Editing a nanobody against the regulatory protein ArsR

The target was ArsR, a member of a family of DNA-binding regulatory proteins. The site lay across neighboring helices, the loops beside them and a short stretch of β-sheet.

Target sequence, possibly a single domain of the protein: MDAITLLKCLGDSTRLRILLLTLEESELCVCELVEALELSQPKISRHLALMKTANLLNDRRQGQWIHYRINDALPKWALNIIDNAAEGYQEELAFDKARLAKMGDRPERVIKCCNND

Starting nanobody: EVQLVESGGRLVRTGGSLRLSCAASGFLSSFYTVGWFRQAPGKEREVVAAINVSGGTTWHADFVKGRFTISRDNAKNTVYLQMNSLKPEDTAVYYCAARLGRSLGRSESYYSYWGQGTQVTVSS

Structure prediction before any mutation:
């Protein structure tokens, strides 16, 4: 991870929303992000692939479903930048968080959501 | 470079009280959750309580409910576990741990940073 790679990833509203919401929840799958961000699955999936290539996210497979989580090896300087970006995005993020909360809690929301994919 | 140092563990009598401290050196992002875990001899490590760094939302295991309270002092970058009405079965090494994520994780596999532990012994 270098600073330019991080800043390029953060400089996109979709990727910033994905990153910050995943930090809130520890891990999320594509269907949760589709509902929370109100964006198409192909758009969400494209951005997730970019963020995984940038080493911001790791994935884990559960059956046919993929869960994305923050790379827990991120250096402190990267976490500092993300934390400051989050401070400046709190109002916008609150809408995404509210939509996710309407889906209920894990694991039930994932079972319902991801089984339709 | 984030390091967690527990303190406050000691010998106490049944019914006694004790406060554990977990001091974090270095920066903890607002997205961290801190948990207290314990491990008695011959047993698996189990989660006791957890708190998110930014909002102070807490969770406590049923076996400590009403007796233990997790709290945080953001200015001191320190998390506490107040333990009241201690019982011999509370005897264990207590660990604090930190993870990236505001949601309260209960599995030790979600925690990336661990202290070395502090011994709590509750005598009859």
């Amino acid at each position: 991870m270098d600073a330019i790679t991080l800043l390029k990833c953060l400089g996109d509203s979709t990727r910033l929303r994905i990153l910050l919401l995943t930090l809130e929840e520890s891990e999320l799958c594509v269907c949760e992000l589709v509902e929370a961000l109100e964006l198409s699955q192909p758009k969400i999936s494209r951005h997730l692939a970019l963020m995984k290539t940038a080493n911001l996210l790791n994935d884990r497979r559960q059956g046919q479903w993929i869960h994305y989580r923050i790379n827990d090896a991120l250096p402190k300087w990267a976490l500092n930048i993300i934390d400051n970006a989050a401070e400046g995005y709190q109002e916008e993020l609150a809408f995404d968080k509210a939509r996710l909360a309407k889906m209920g809690d894990r694991p039930e929301r994932v079972i319902k959501c991801c089984n339709n994919d | 470079e984030v390091q967690l140092v527990e303190s406050g563990g000691r010998l106490v009598r049944t019914g006694g009280s004790l406060r554990l401290s977990c001091a974090a050196s270095g920066f903890l992002s607002s997205f961290y959750t801190v948990g207290w875990f314990r491990q008695a001899p011959g047993k698996e490590r189990e989660v006791v309580a957890a708190i998110n760094v930014s909002g102070g939302t807490t969770w406590h295991a049923d076996f400590v409910k009403g007796r233990f309270t997790i709290s945080r002092d953001n200015a001191k970058n320190t998390v506490y576990l107040q333990m009241n009405s201690l019982k011999p079965e509370d005897t264990a090494v207590y660990y604090c741990a930190a993870r990236l994520g505001r949601s309260l994780g209960r599995s030790e596999s979600y925690y990336s940073y661990w202290g070395q532990g502090t011994q709590v012994t509750v005598s009859s």

All structures and outcomes here came from computed models of the interface, and none was measured. Residues are numbered sequentially along each chain, without an antibody scheme. Each variant was made from the template, the best design up to that point, and compared with it.

1. Phe31Ser with Asn52Thr ranked lower than the starting design, which remained the template. In CDR1, Phe31 had rested against target Leu23 and Ala86, while Asn52 in CDR2 had no lasting partner. The variant could not be placed reliably on the target, so its contacts offered no explanation.

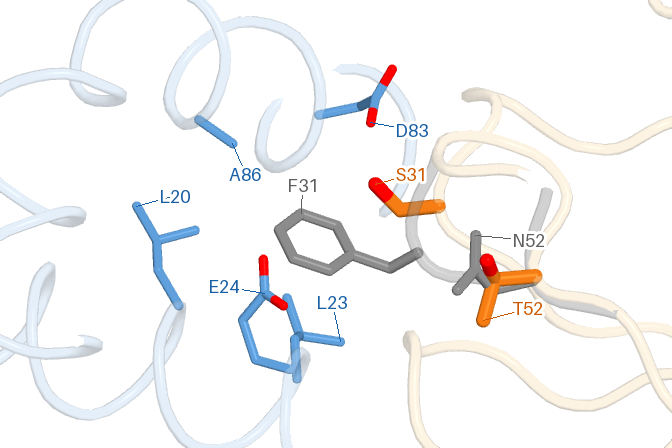
Phe31Ser and Asn52Thr overlaid on the earlier pose, with old side chains gray, new ones orange, and target residues including Leu23, Asp83 and Ala86 blue. Throughout, dashed lines are the polar contacts of just the one model drawn; the text goes by what most predictions agree on, which may be fewer bonds.

2. Phe31Ser with Arg99Phe scored above the template and replaced it. Ser31 kept the contact with target Leu23, gave up Ala86 and hydrogen-bonded to Asp83, a good acceptor for its hydroxyl. In CDR3, Phe99 lay against target Ser26, where arginine had made a hydrogen bond. Elsewhere, binder Tyr113 took over from Ser112 in bonding to target Asp72. Because Ser31 also appeared in variant 1, its accompanying edit seemed to matter.

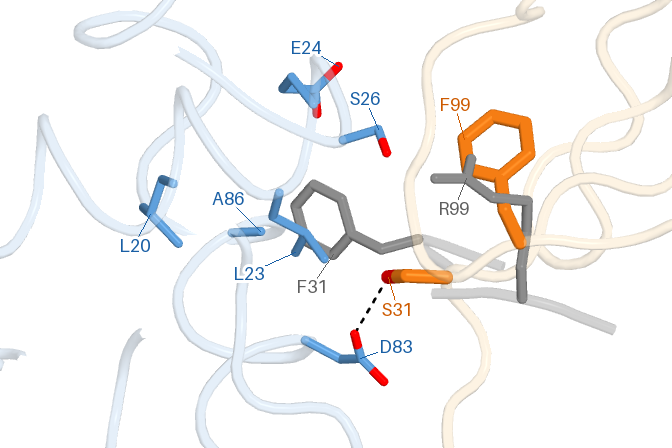
Phe31Ser and Arg99Phe with target Leu23, Ser26, Asp83 and Ala86.

3. Thr33Val was favored by the calculation and carried forward. Neither residue at this CDR1 position held a steady contact with the target, and binder Ser31 and Leu100 lost their packing against target Leu23. The contacts did not explain the gain.

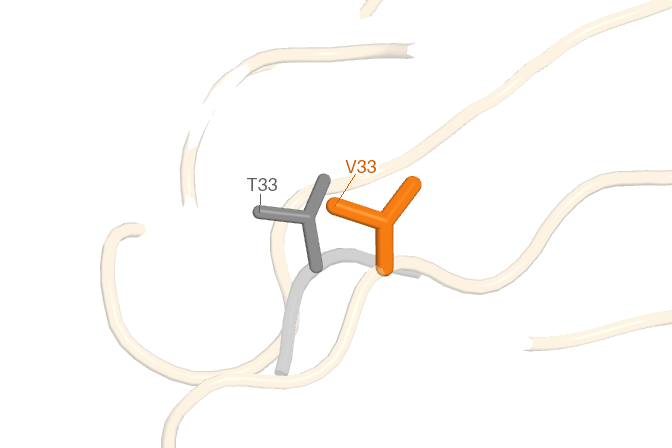
Thr33Val, with no target residue near enough to draw.

4. Phe99Arg, a reversal, scored far below the template. The ring that had covered target Ser26 was gone, and no dependable arrangement of the complex emerged. This single edit showed the value of Phe99 once Ser31 and Val33 were present, perhaps because a rigid ring packs more consistently than a flexible, charged chain.

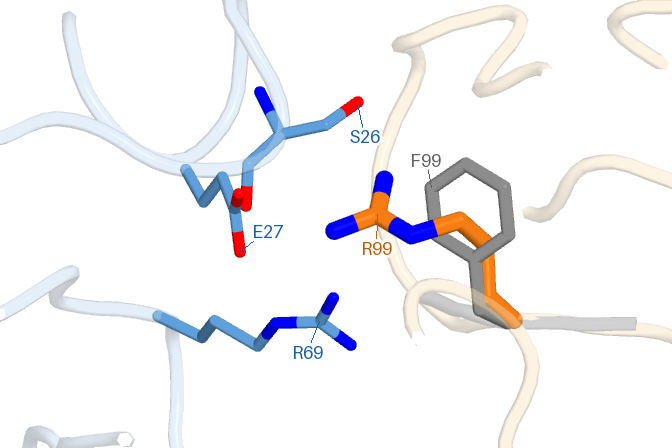
Phe99Arg overlaid on the earlier pose, beside target Ser26, Glu27 and Arg69.

5. Leu100Tyr with Tyr110Leu was strongly disfavored. In CDR3, Leu100 had nestled among target Ile70, Asp72 and Leu79, while Tyr110 had lain against target Ser26 and Glu27 and made a backbone hydrogen bond to Arg69. The variant's placement was uncertain. Crowding at 100 or loss of the ring at 110 could have been responsible.

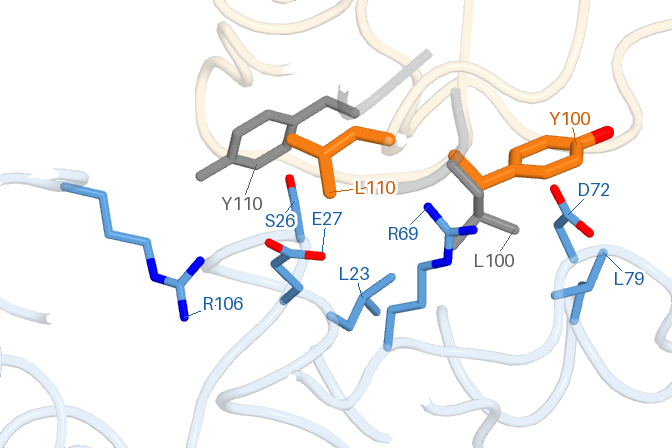
Leu100Tyr and Tyr110Leu with target Ser26, Glu27, Arg69, Asp72 and Leu79.

6. Ser103Phe ranked far lower. This CDR3 position still met target Glu25 and Ser26, but its backbone-to-backbone hydrogen bond with Glu24 disappeared. Binder Ser29 also lost hold of target Leu79 and Asp83, suggesting that the bulky ring disturbed the fit as far away as CDR1.

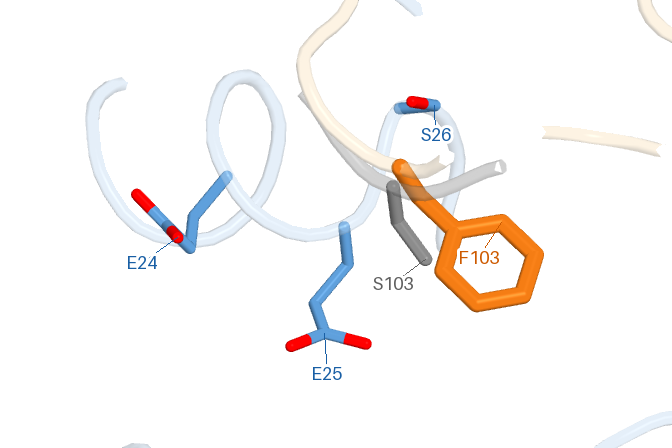
Ser103Phe beside target Glu24, Glu25 and Ser26.

7. Leu28Ile with Ser31Gly was far inferior by the score. Leu28 had leaned on target Lys76 and Ser31 had bonded to target Asp83, but neither replacement kept a steady contact. Binder Ser29 also left target Leu79. Glycine lacks a hydroxyl and isoleucine branches closer to the backbone, so either could have unsettled CDR1.

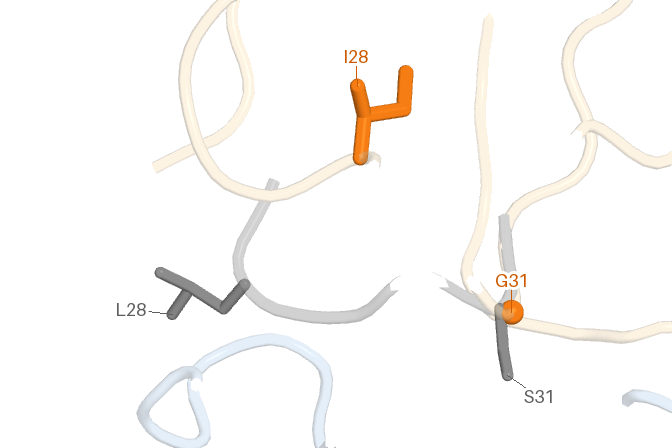
Leu28Ile and Ser31Gly, with the old binder overlaid on the new pose and no target residue within drawing range.

8. Leu28Tyr ranked higher and entered the template. Like leucine, tyrosine packed against target Lys76, whose long side chain can lie along an aromatic face. Binder Ser30 gained a backbone hydrogen bond to target Asp83, and Ser31 returned to target Leu23, hinting at a better-seated CDR1.

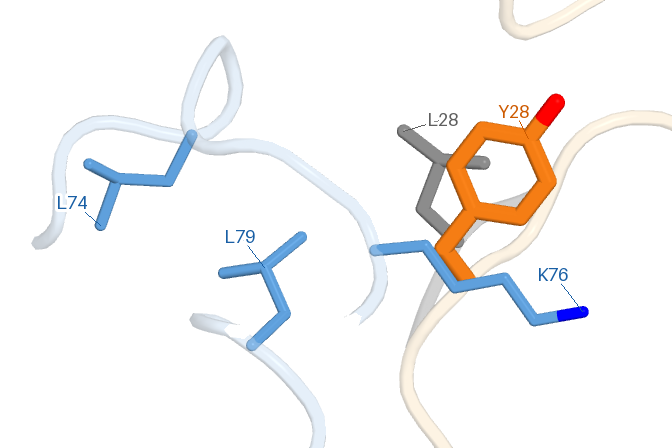
Leu28Tyr with target Leu74, Lys76 and Leu79.

9. Tyr110Phe scored far below the template. The residue kept its packing against target Glu27 and its backbone bond to Arg69, but lost both its contact with Ser26 and a hydrogen bond to target Arg106. Removing the hydroxyl appeared costly in this setting.

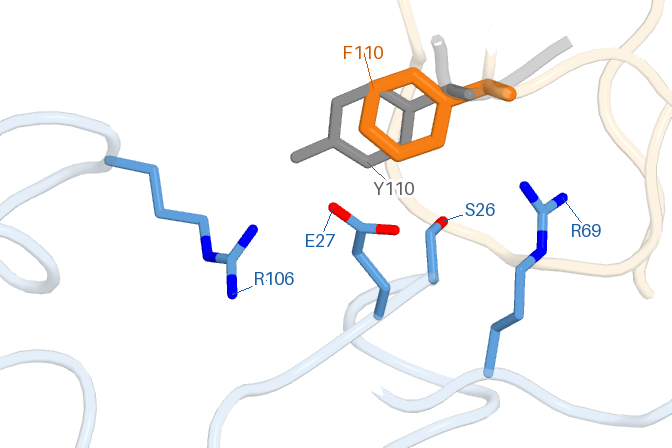
Tyr110Phe among target Ser26, Glu27, Arg69 and Arg106.

10. Val53Leu, Ser107Asp and Tyr110Phe together were superior by the score, and all three were kept. Phe110 lost the same contacts as before. Position 53 in CDR2 still had no steady partner, while Asp107 in CDR3 just grazed target Gln62, which serine had not engaged. One or both accompanying edits apparently offset the missing hydroxyl, though the contacts did not reveal how.

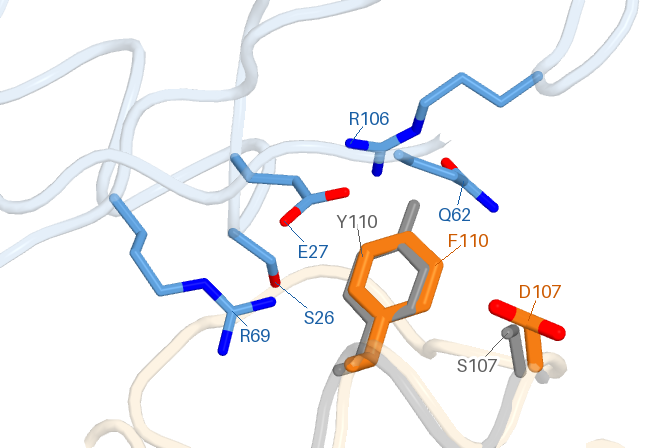
Tyr110Phe and Ser107Asp with target Ser26, Glu27, Gln62, Arg69 and Arg106.

11. Asp107Gly was predicted to bind more weakly. The faint contact with target Gln62 vanished, although binder Ser103 gained a hydrogen bond to the backbone of target Glu24. Aspartate may have helped through that light touch, or by leaving the loop less flexible than glycine did.

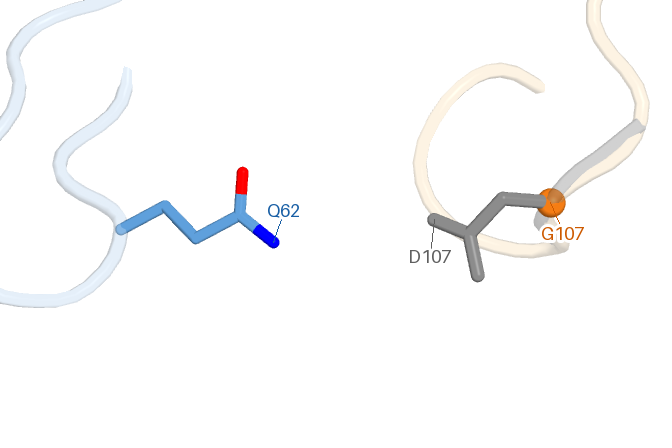
Asp107Gly near target Gln62.

12. Gly105Ile ranked far lower. Glycine had made no lasting contact, whereas isoleucine reached from CDR3 to target Ser26. Meanwhile, binder Ser109 lost its hydrogen bond to target Arg60, and Tyr113 its packing against target Asp72. The added bulk may have shifted the rest of the loop.

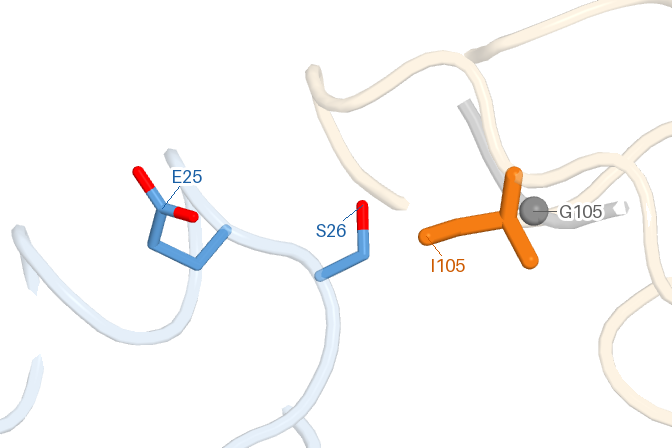
Gly105Ile beside target Glu25 and Ser26.

13. Asn52Thr, Gly105Ile and Arg106Leu together scored about level with the template, which stayed in place. Ile105 again met target Ser26, and binder positions 52 and 106 had no steady partners before or after. The bond to target Arg60 was lost again, so that loss alone could not explain variant 12. This time binder Tyr113 kept its packing and gained a bond to the backbone of target Asp72, possibly compensating.

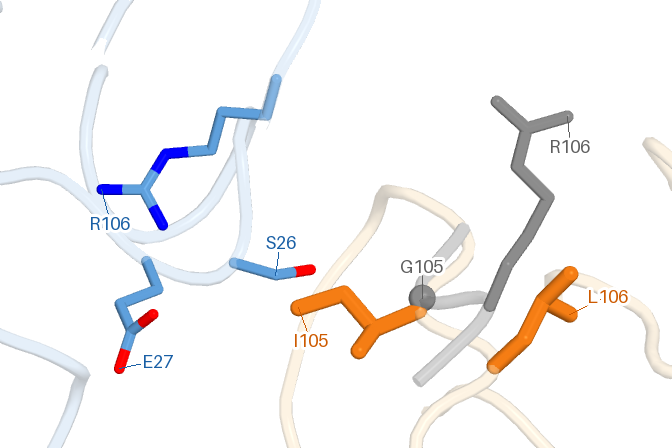
Binder edits Gly105Ile and Arg106Leu with target Ser26, Glu27 and Arg106.

14. Leu104Ile left the ranking essentially unchanged and was not adopted. Leucine had no steady contact, and its isomer only brushed target Arg106. Binder Ser103 gained a hydrogen bond to target Glu24 while Ser30 lost its bond to target Asp83, perhaps an even trade.

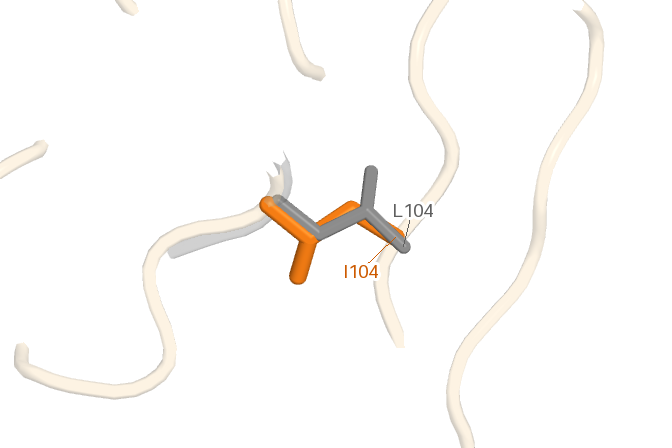
Leu104Ile, with no target residue close enough to show.

15. Phe110His was disfavored by the calculation. Histidine preserved the contacts with target Glu27 and Arg69, but binder Ser109 no longer bonded to target Arg60. The smaller, more polar ring may have supported this end of CDR3 less well.

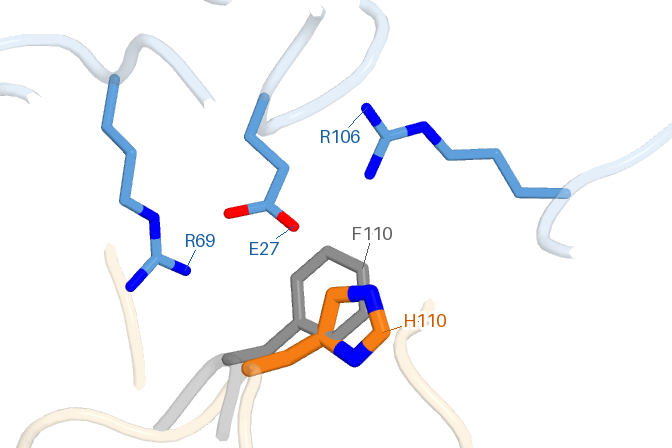
Phe110His with target Glu27, Arg69 and Arg106.

16. Arg106Leu alone roughly tied with the template and was not kept. Neither side chain engaged the target steadily, and binder Ser103 again added a bond to the backbone of target Glu24. The positive charge at this binder position seemed dispensable.

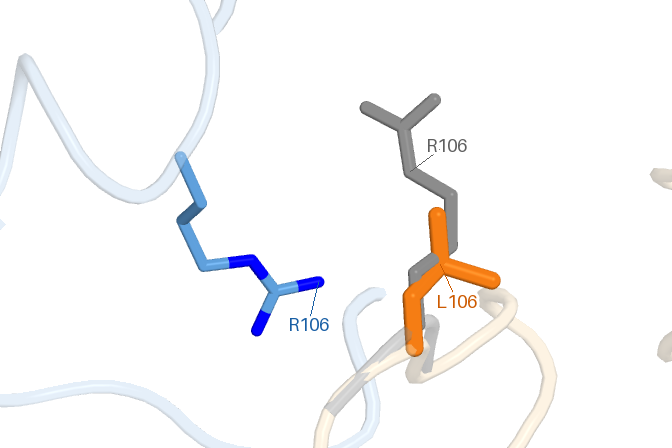
Binder edit Arg106Leu near the target's own Arg106.

The best design overall was variant 10, which ranked far higher than the start and had a confidently predicted interface. It carried Leu28Tyr, Phe31Ser, Thr33Val, Val53Leu, Arg99Phe, Ser107Asp and Tyr110Phe.

Final sequence: EVQLVESGGRLVRTGGSLRLSCAASGFYSSSYVVGWFRQAPGKEREVVAAINLSGGTTWHADFVKGRFTISRDNAKNTVYLQMNSLKPEDTAVYYCAAFLGRSLGRDESFYSYWGQGTQVTVSS

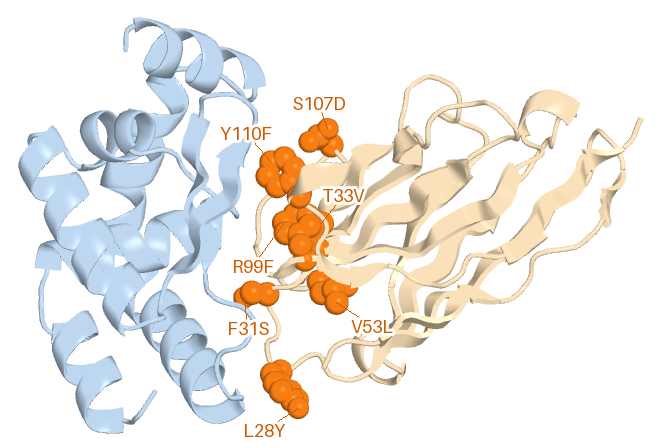
The final complex, with the target pale blue, the binder pale orange and side chains that differ from the start as orange spheres.

The predictions favored an interface carried by CDR1 and CDR3. In CDR1, that meant an aromatic residue at 28 against target Lys76, followed by small polar serines at 29 to 31 bonding to target Asp83. In CDR3, it meant phenylalanine at 99 against target Ser26, a small residue at 103 pairing with the backbone of target Glu24, and aspartate over glycine at 107. Position 110 suited an aromatic ring against target Glu27, with phenylalanine preferred to histidine but favored only in the company of Leu53 and Asp107.

The modelled interface also used Leu100 against target Ile70 and Asp72, Arg102 in salt bridges with target Glu24 and Asp83, and the hydrogen bonds of Ser109 to target Arg60 and Tyr113 to target Asp72, although none of these was edited alone. The calculations argued against arginine at 99 in the edited binder, a bulky ring at 103, isoleucine at 105 on its own, and the pairs Leu100Tyr with Tyr110Leu and Leu28Ile with Ser31Gly.